The starting design is a 64-residue minibinder against an IrrE N-terminal-like domain-containing protein from Actinomycetota.

Target sequence: MSLPRGFKAHAEREAVRLRKEMGLQSSAPVDVAQLAEHLQMKVVGADKLVDIERLHELERIQAFAFSAATFEIAGRLFIVLNPVRSPGRLASDVAHEVAHRLLDHQLSEVREIEGIPFRTCKPDEEEQATAFGGTLLLPRPLLTAAAYQGWGPDEIAKRYNVTTEMARYRYNSTGVARQVKAKTG

Starting design: MTLKEELNKLLDDFIKMLKDGTLTEKKLFEFQSKFHDILKKFGIRLINGIFNIDDFLEEIRKER

Computed backbone of the complex, before any changes:
């Protein structure tokens, strides 16, 4: 476990703060491209950099080989995503990159294989970005409102265009179902 | 060559290794190094990647 003390509460506060800045209610879903734009990041498909046929072929052979990356070009930030993936996965990928930006993560770990140096994110930073990104998309106010509507993870995933995996994780780990049941029962 | 032409060529080589079953850990890191070099040549700086190296290496180790 590499989440710092207070990390989850910080992520919740940021998710609400960003919604307020964007003119949204705390319980409102967020469009990931609009969230990125709000943070001065532009979302583009990798098909701007390579022919899409190659992206389809790669996904067919080795699914999940490429999801997203953040580039800087002439002082501007771009989230380059793999456009052949499902909408829910793309939302997760963008949120993950946004989380790296909000947490000020950069490629910093140097590893070497057979004399070839490379940089990668630290494992704990990847865990943080995943947790933060999930909270940005599905904060407690949103989950609480969904639970009052009687919606479970499957309905949340469908309605808010996130993966079932993310919806289930957020719904279960926050305990909103028990919280809503206690107040209504 | 243009950015797109260079990246398409790099991807063609990578895809061939995947199809032929000749991709190794060394070849994967060579691919990443070449990718970085191409980006740098065209004024693009990689800030972060959601490219999960460890998961990808684990798939390579599950040789069939």
């Amino acid at each position: 476990m590499s989440l710092p003390r207070g990390f989850k509460a910080h992520a919740e506060r940021e998710a609400v703060r960003l919604r307020k800045e964007m003119g949204l209610q705390s319980s409102a879903p967020v469009d990931v491209a609009q969230l990125a734009e709000h943070l001065q990041m532009k979302v583009v498909g990798a098909d701007k950099l390579v022919d899409i046929e190659r992206l389809h072929e790669l996904e067919r052979i080795q699914a999940f080989a490429f999801s997203a990356a953040t580039f800087e070009i002439a002082g501007r930030l771009f989230i380059v995503l793999n456009p052949v993936r499902s909408p829910g996965r793309l939302a997760s990928d963008v949120a993950h990159e946004v989380a790296h930006r909000l947490l000020d993560h950069q490629l910093s770990e140097v590893r070497e294989i057979e004399g070839i140096p490379f940089r990668t994110c630290k494992p704990d930073e990847e865990e943080q970005a995943t947790a933060f990104g999930g909270t940005l998309l599905l904060p407690r106010p949103l989950l609480t409102a969904a639970a009052y509507q009687g919606w479970g993870p499957d309905e949340i995933a469908k309605r808010y265009n996130v993966t079932t995996e993310m919806a289930r994780y957020r719904y279960n780990s926050t305990g909103v179902a028990r919280q809503v049941k206690a107040k209504t029962g | 060559m243009t950015l797109k032409e260079e990246l398409n060529k790099l991807l063609d080589d990578f895809i061939k290794m995947l199809k032929d079953g000749t991709l190794t850990e060394k070849k994967l890191f060579e691919f990443q190094s070449k990718f970085h070099d191409i980006l740098k040549k065209f004024g693009i700086r990689l800030i972060n990647g959601i490219f999960n190296i460890d998961d990808f290496l684990e798939e390579i180790r599950k040789e069939r």

Everything said here about structure and binding, outcomes included, comes from computed predictions rather than measurements.

The binder's first helix lies along the target from Leu49 to Ile61. Its short strand, Arg45 to Asn48, pairs backbone to backbone with target Thr70 and Glu72. The second helix touches target Phe71 and the region around Ile116, while the third reaches target Gln62. Each mutant is made from, and compared with, the best design so far, called the incumbent.

## Leu18Tyr and Leu46Phe

Together, Leu18Tyr and Leu46Phe have a neutral predicted effect. Tyr18, in the first helix, still rests on target Ile61 and adds a hydrogen bond to its backbone. In the strand, Phe46 stays against target Phe71 but trades Leu107 for Arg119. The rings fit without net benefit and are not kept.

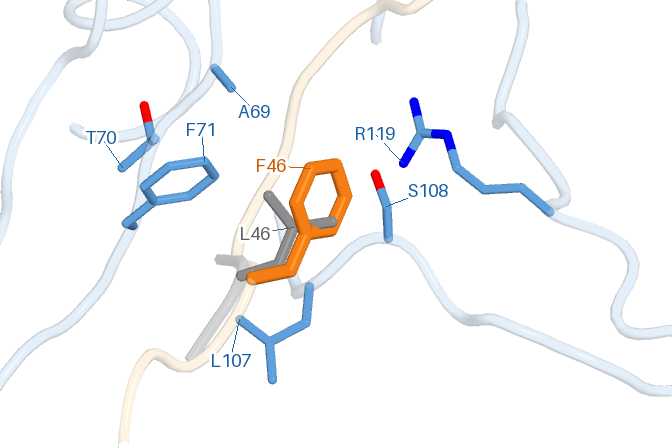
Leu46Phe near target Phe71, Leu107 and Arg119, with the old side chain gray, the new one orange and target residues blue. In every panel, a dashed line is a polar contact in that particular model; the discussion ignores those that don't recur across predictions.

## Leu39Trp

The predicted effect of Leu39Trp is negative. Both side chains contact target Phe71 from the second helix, but the mutant loses the salt bridge between binder Lys26 and target Glu114. The bulky indole may nudge the helix out of place. Leucine stays.

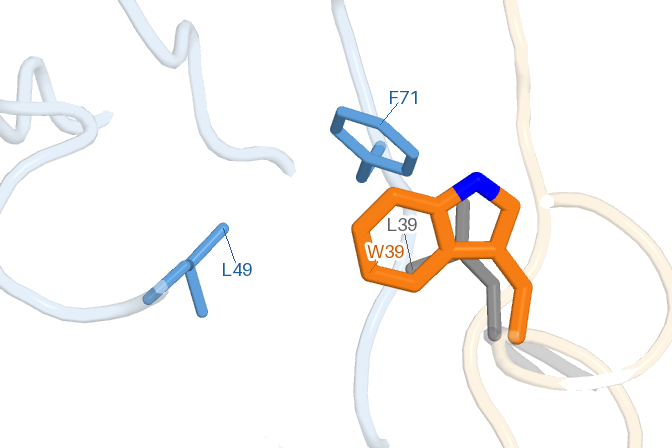
Leu39Trp beside target Leu49 and Phe71.

## Asn8Gln and Leu11Glu

Combining Asn8Gln with Leu11Glu has a strongly negative predicted effect, and both are dropped. In the incumbent's first helix, Asn8 hydrogen bonds to target Asp51 and Arg54, while Leu11 lies against Val50 and Arg54. The mutant cannot be placed reliably on the target. Glutamine may be too long for those bonds, or glutamate may put charge into a nonpolar contact.

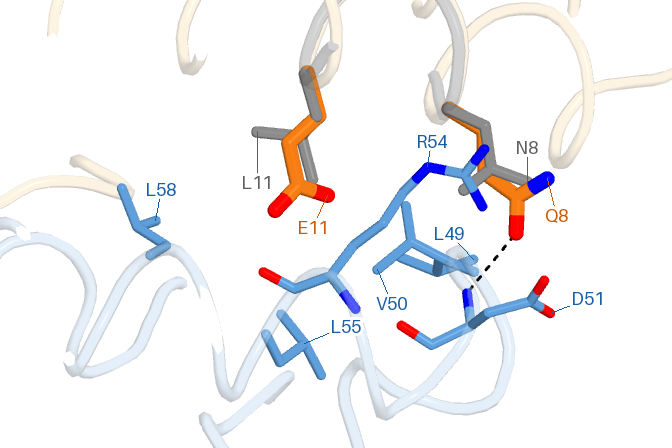
Asn8Gln and Leu11Glu with target Val50, Asp51 and Arg54.

## Lys4Gln

Lys4Gln is predicted to be neutral. Near the start of the first helix, lysine touches target Leu49 and Val50. Glutamine gives up Val50 for a hydrogen bond to Asp51, apparently an even exchange, so the incumbent stands.

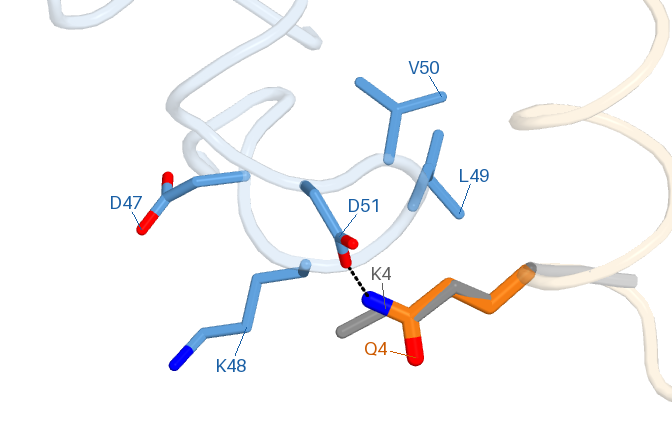
Lys4Gln near target Leu49, Val50 and Asp51.

## Leu11Lys and Gly49Met

For Leu11Lys with Gly49Met, the predicted effect is strongly negative, and neither is kept. No dependable bound arrangement emerges. Binder Gly49, in the loop after the strand, only grazes the target, whereas Leu11 covers target Val50, so a charge at position 11 is the likelier cause.

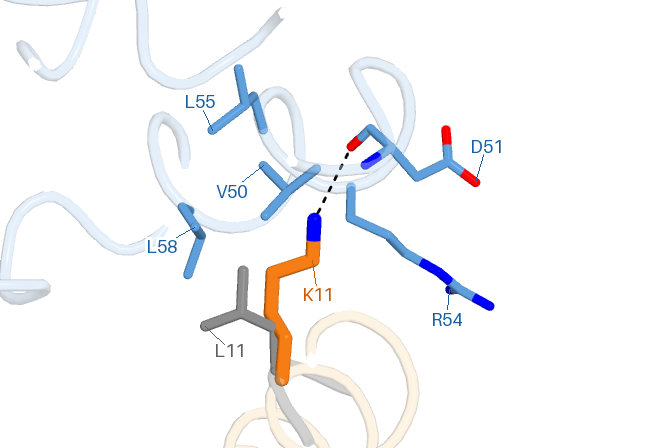
Leu11Lys with target Val50, Arg54 and Leu58.

## Leu18Arg

Leu18Arg comes out neutral in the prediction. Arginine's long hydrocarbon stem preserves the contact with target Ile61, and its tip hydrogen bonds to Gln62. Elsewhere, binder Lys26 loses its salt bridge. Position 18 tolerates charge, but the incumbent is unchanged.

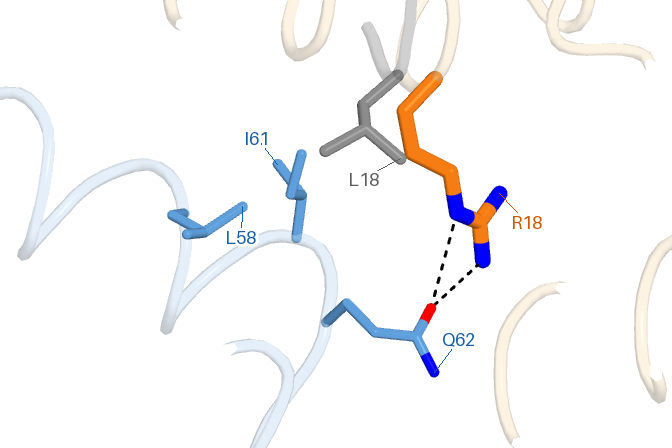
Leu18Arg beside target Leu58, Ile61 and Gln62.

## Phe29Trp and Glu59Thr

Pairing Phe29Trp with Glu59Thr has a negligible predicted effect. On the second helix, tryptophan meets target Ile113 and Phe118 just as phenylalanine does. On the third, Thr59 gains a hydrogen bond to target Gln62, perhaps offset by the lost salt bridge between binder Asp54 and target Arg111. Neither mutation is adopted.

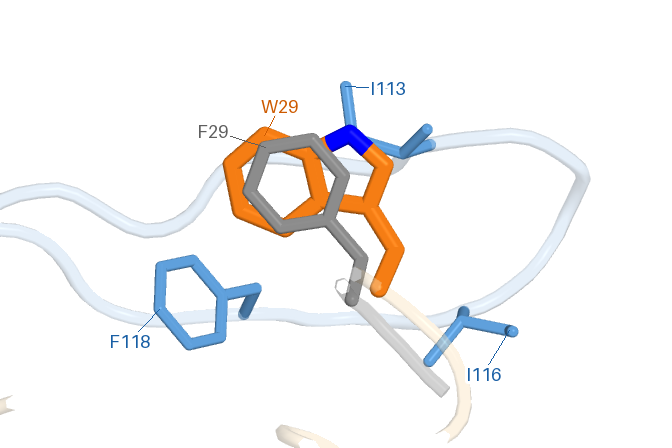
Phe29Trp among target Ile113, Ile116 and Phe118.

## Asn8Ile and Leu18Ile

A strongly negative predicted effect rules out Asn8Ile with Leu18Ile. Ile18 retains the contact with target Ile61. Ile8 still touches target Val50 and Arg54, but the hydrogen bonds to Asp51 and Arg54 are gone. Since position 18 accepts quite different residues, losing Asn8 probably matters more, although no mutant isolates it.

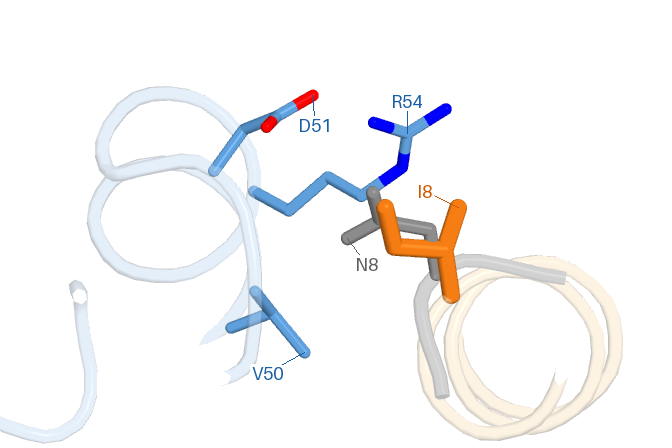
Asn8Ile beside target Val50, Asp51 and Arg54.

## Lys4Leu and Leu7Gln

Lys4Leu plus Leu7Gln is predicted to be strongly negative and is discarded. Leu4 maintains lysine's contacts with target Leu49 and Val50, but Gln7, one helical turn along, hardly reaches them. This suggests that the greasy patch needs the nonpolar cover of binder Leu7, though either mutation could contribute.

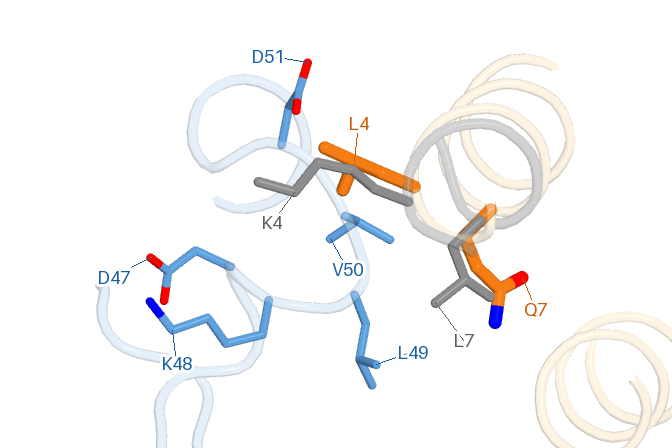
Lys4Leu and Leu7Gln near target Leu49, Val50 and Asp51.

## Arg45His

With Arg45His, the predicted effect is neutral, and arginine stays. Histidine loses the salt bridge and side-chain packing with target Glu72 while preserving the backbone hydrogen bond. Strand pairing seems to matter more here than charge.

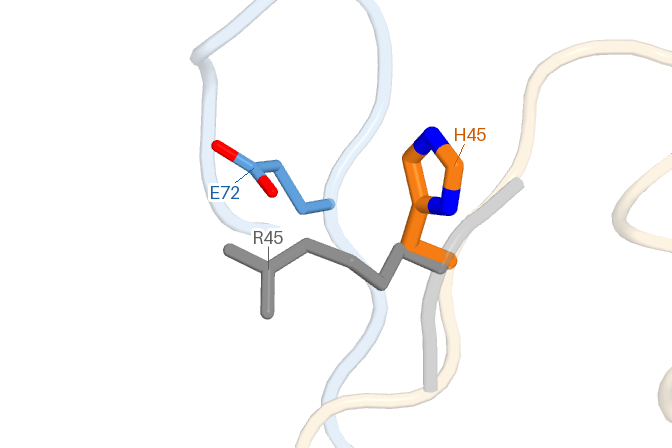
Arg45His opposite target Glu72.

## Gly49Met

On its own, Gly49Met has a neutral predicted effect and is not retained. Methionine settles against target Ala69 and the loop gains backbone hydrogen bonds, while binder Ile47 loses one to target Leu107. This tolerance points to Leu11Lys as the damaging half of the earlier pair.

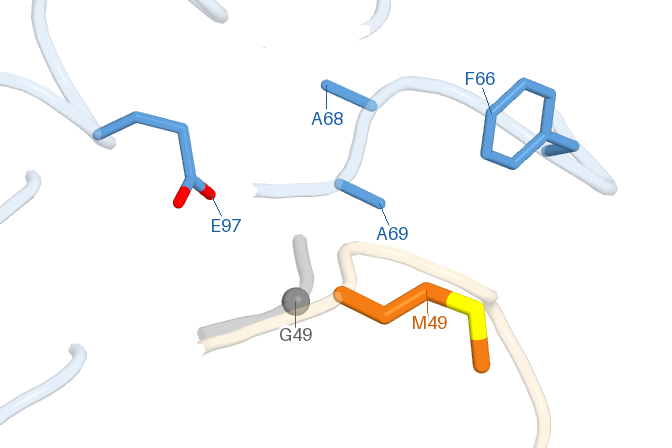
Gly49Met near target Ala68, Ala69 and Glu97.

## Lys19Glu and Gly49Leu

The prediction for Lys19Glu with Gly49Leu is neutral, leaving the incumbent in place. At the end of the first helix, a salt bridge to target Glu57 gives way to two neighboring negative charges. Meanwhile, binder Leu49 reaches target Phe66 and Phe118. Repulsion and packing may cancel, or both may be minor.

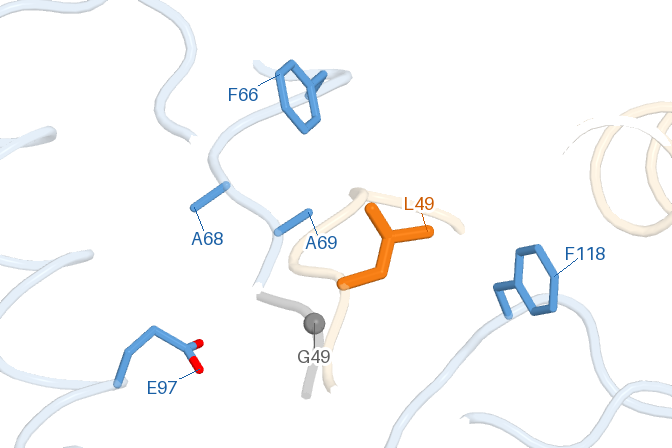
Gly49Leu with target Phe66, Ala69 and Phe118.

## Ile15Met and Ile50Gly

Ile15Met with Ile50Gly has a positive predicted effect, and this mutant becomes the incumbent. In the first helix, Met15 keeps isoleucine's contacts with target Arg54 and Glu57 and extends to the nonpolar Leu58 and Ile61. In the loop, where Ile50 only brushes the target, Gly50 forms a backbone hydrogen bond with Ala68, and binder Asn52 forms another with target Ala65. Methionine's reach and glycine's backbone freedom could each help, but their contributions cannot be separated.

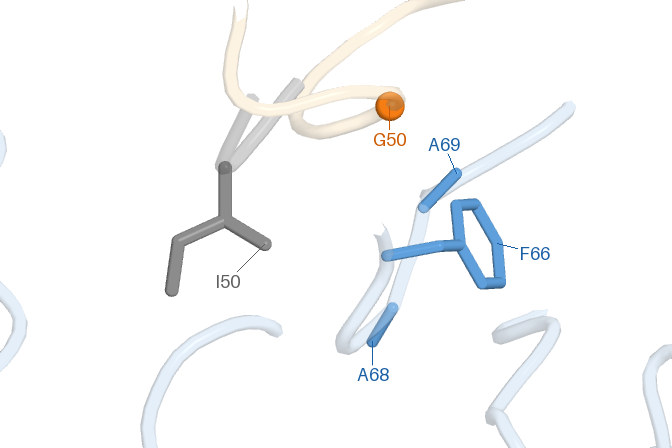
Ile50Gly near target Phe66, Ala68 and Ala69, with the old binder laid onto the new pose.

## Asp55Ile

Adding Asp55Ile gives a positive predicted effect, and it is carried forward. From the third helix, aspartate scarcely meets target Gln62, whereas isoleucine sits against it. Binder Asn52 also gains packing with target Ala65. A branched nonpolar side chain plausibly covers the glutamine's hydrocarbon portion better than a water-loving carboxylate.

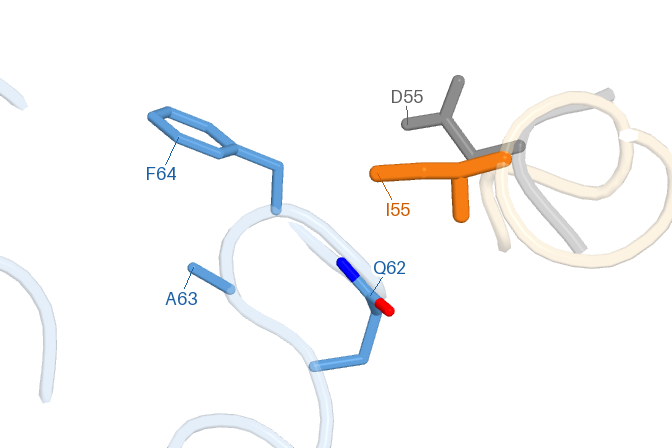
Asp55Ile beside target Gln62, Ala63 and Phe64.

## His36Glu and Leu46Gln

His36Glu and Leu46Gln are jointly predicted to be neutral and are not kept. On the second helix, Glu36 turns histidine's packing against target Arg119 into a salt bridge. Gln46 preserves contacts with target Phe71 and Leu107, and its backbone hydrogen bonds to Arg119. However, Arg119 now lies near binder Arg45, and repulsion may offset the gains.

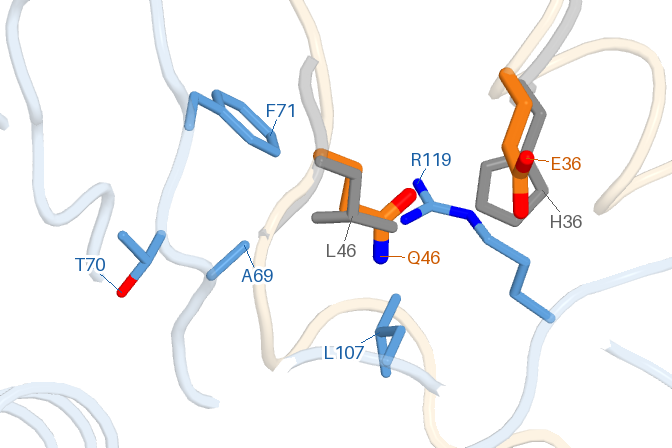
Leu46Gln and His36Glu with target Phe71, Leu107 and Arg119.

## What the predictions favor

The best design carries Ile15Met, Ile50Gly and Asp55Ile. Relative to the start, their combined predicted effect is strongly positive, and the interface is modelled with confidence.

Final design: MTLKEELNKLLDDFMKMLKDGTLTEKKLFEFQSKFHDILKKFGIRLINGGFNIDIFLEEIRKER

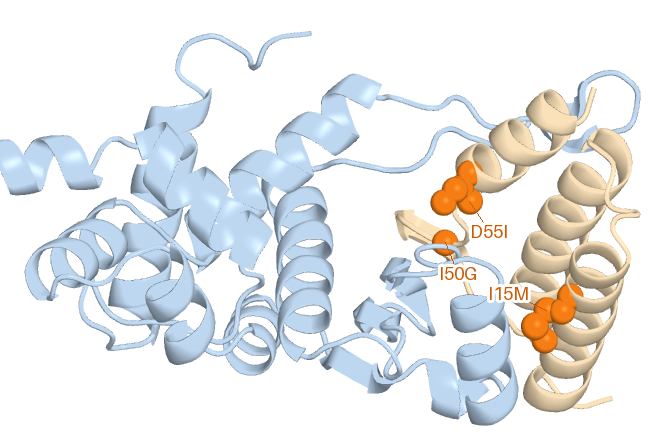
The final complex, with the target pale blue, the binder pale orange and the side chains changed from the start as orange spheres.

Along the first helix, the predictions favor nonpolar Leu7 and Leu11 over the target's Leu49 and Val50 patch, and the short amide of Asn8 bonded to target Asp51. They also favor a strand paired with target Thr70 and Glu72, a long, flexible Met15 combined with a glycine at 50 whose backbone meets target Ala68, and a nonpolar Ile55 against target Gln62.

They argue against tryptophan at binder position 39 and, on the evidence of double mutants, against charge at 11, a polar residue at 7 or replacing Asn8. Positions 18, 45, 46 and 49 are more forgiving, but an extra hydrogen bond or salt bridge does not by itself ensure better predicted binding.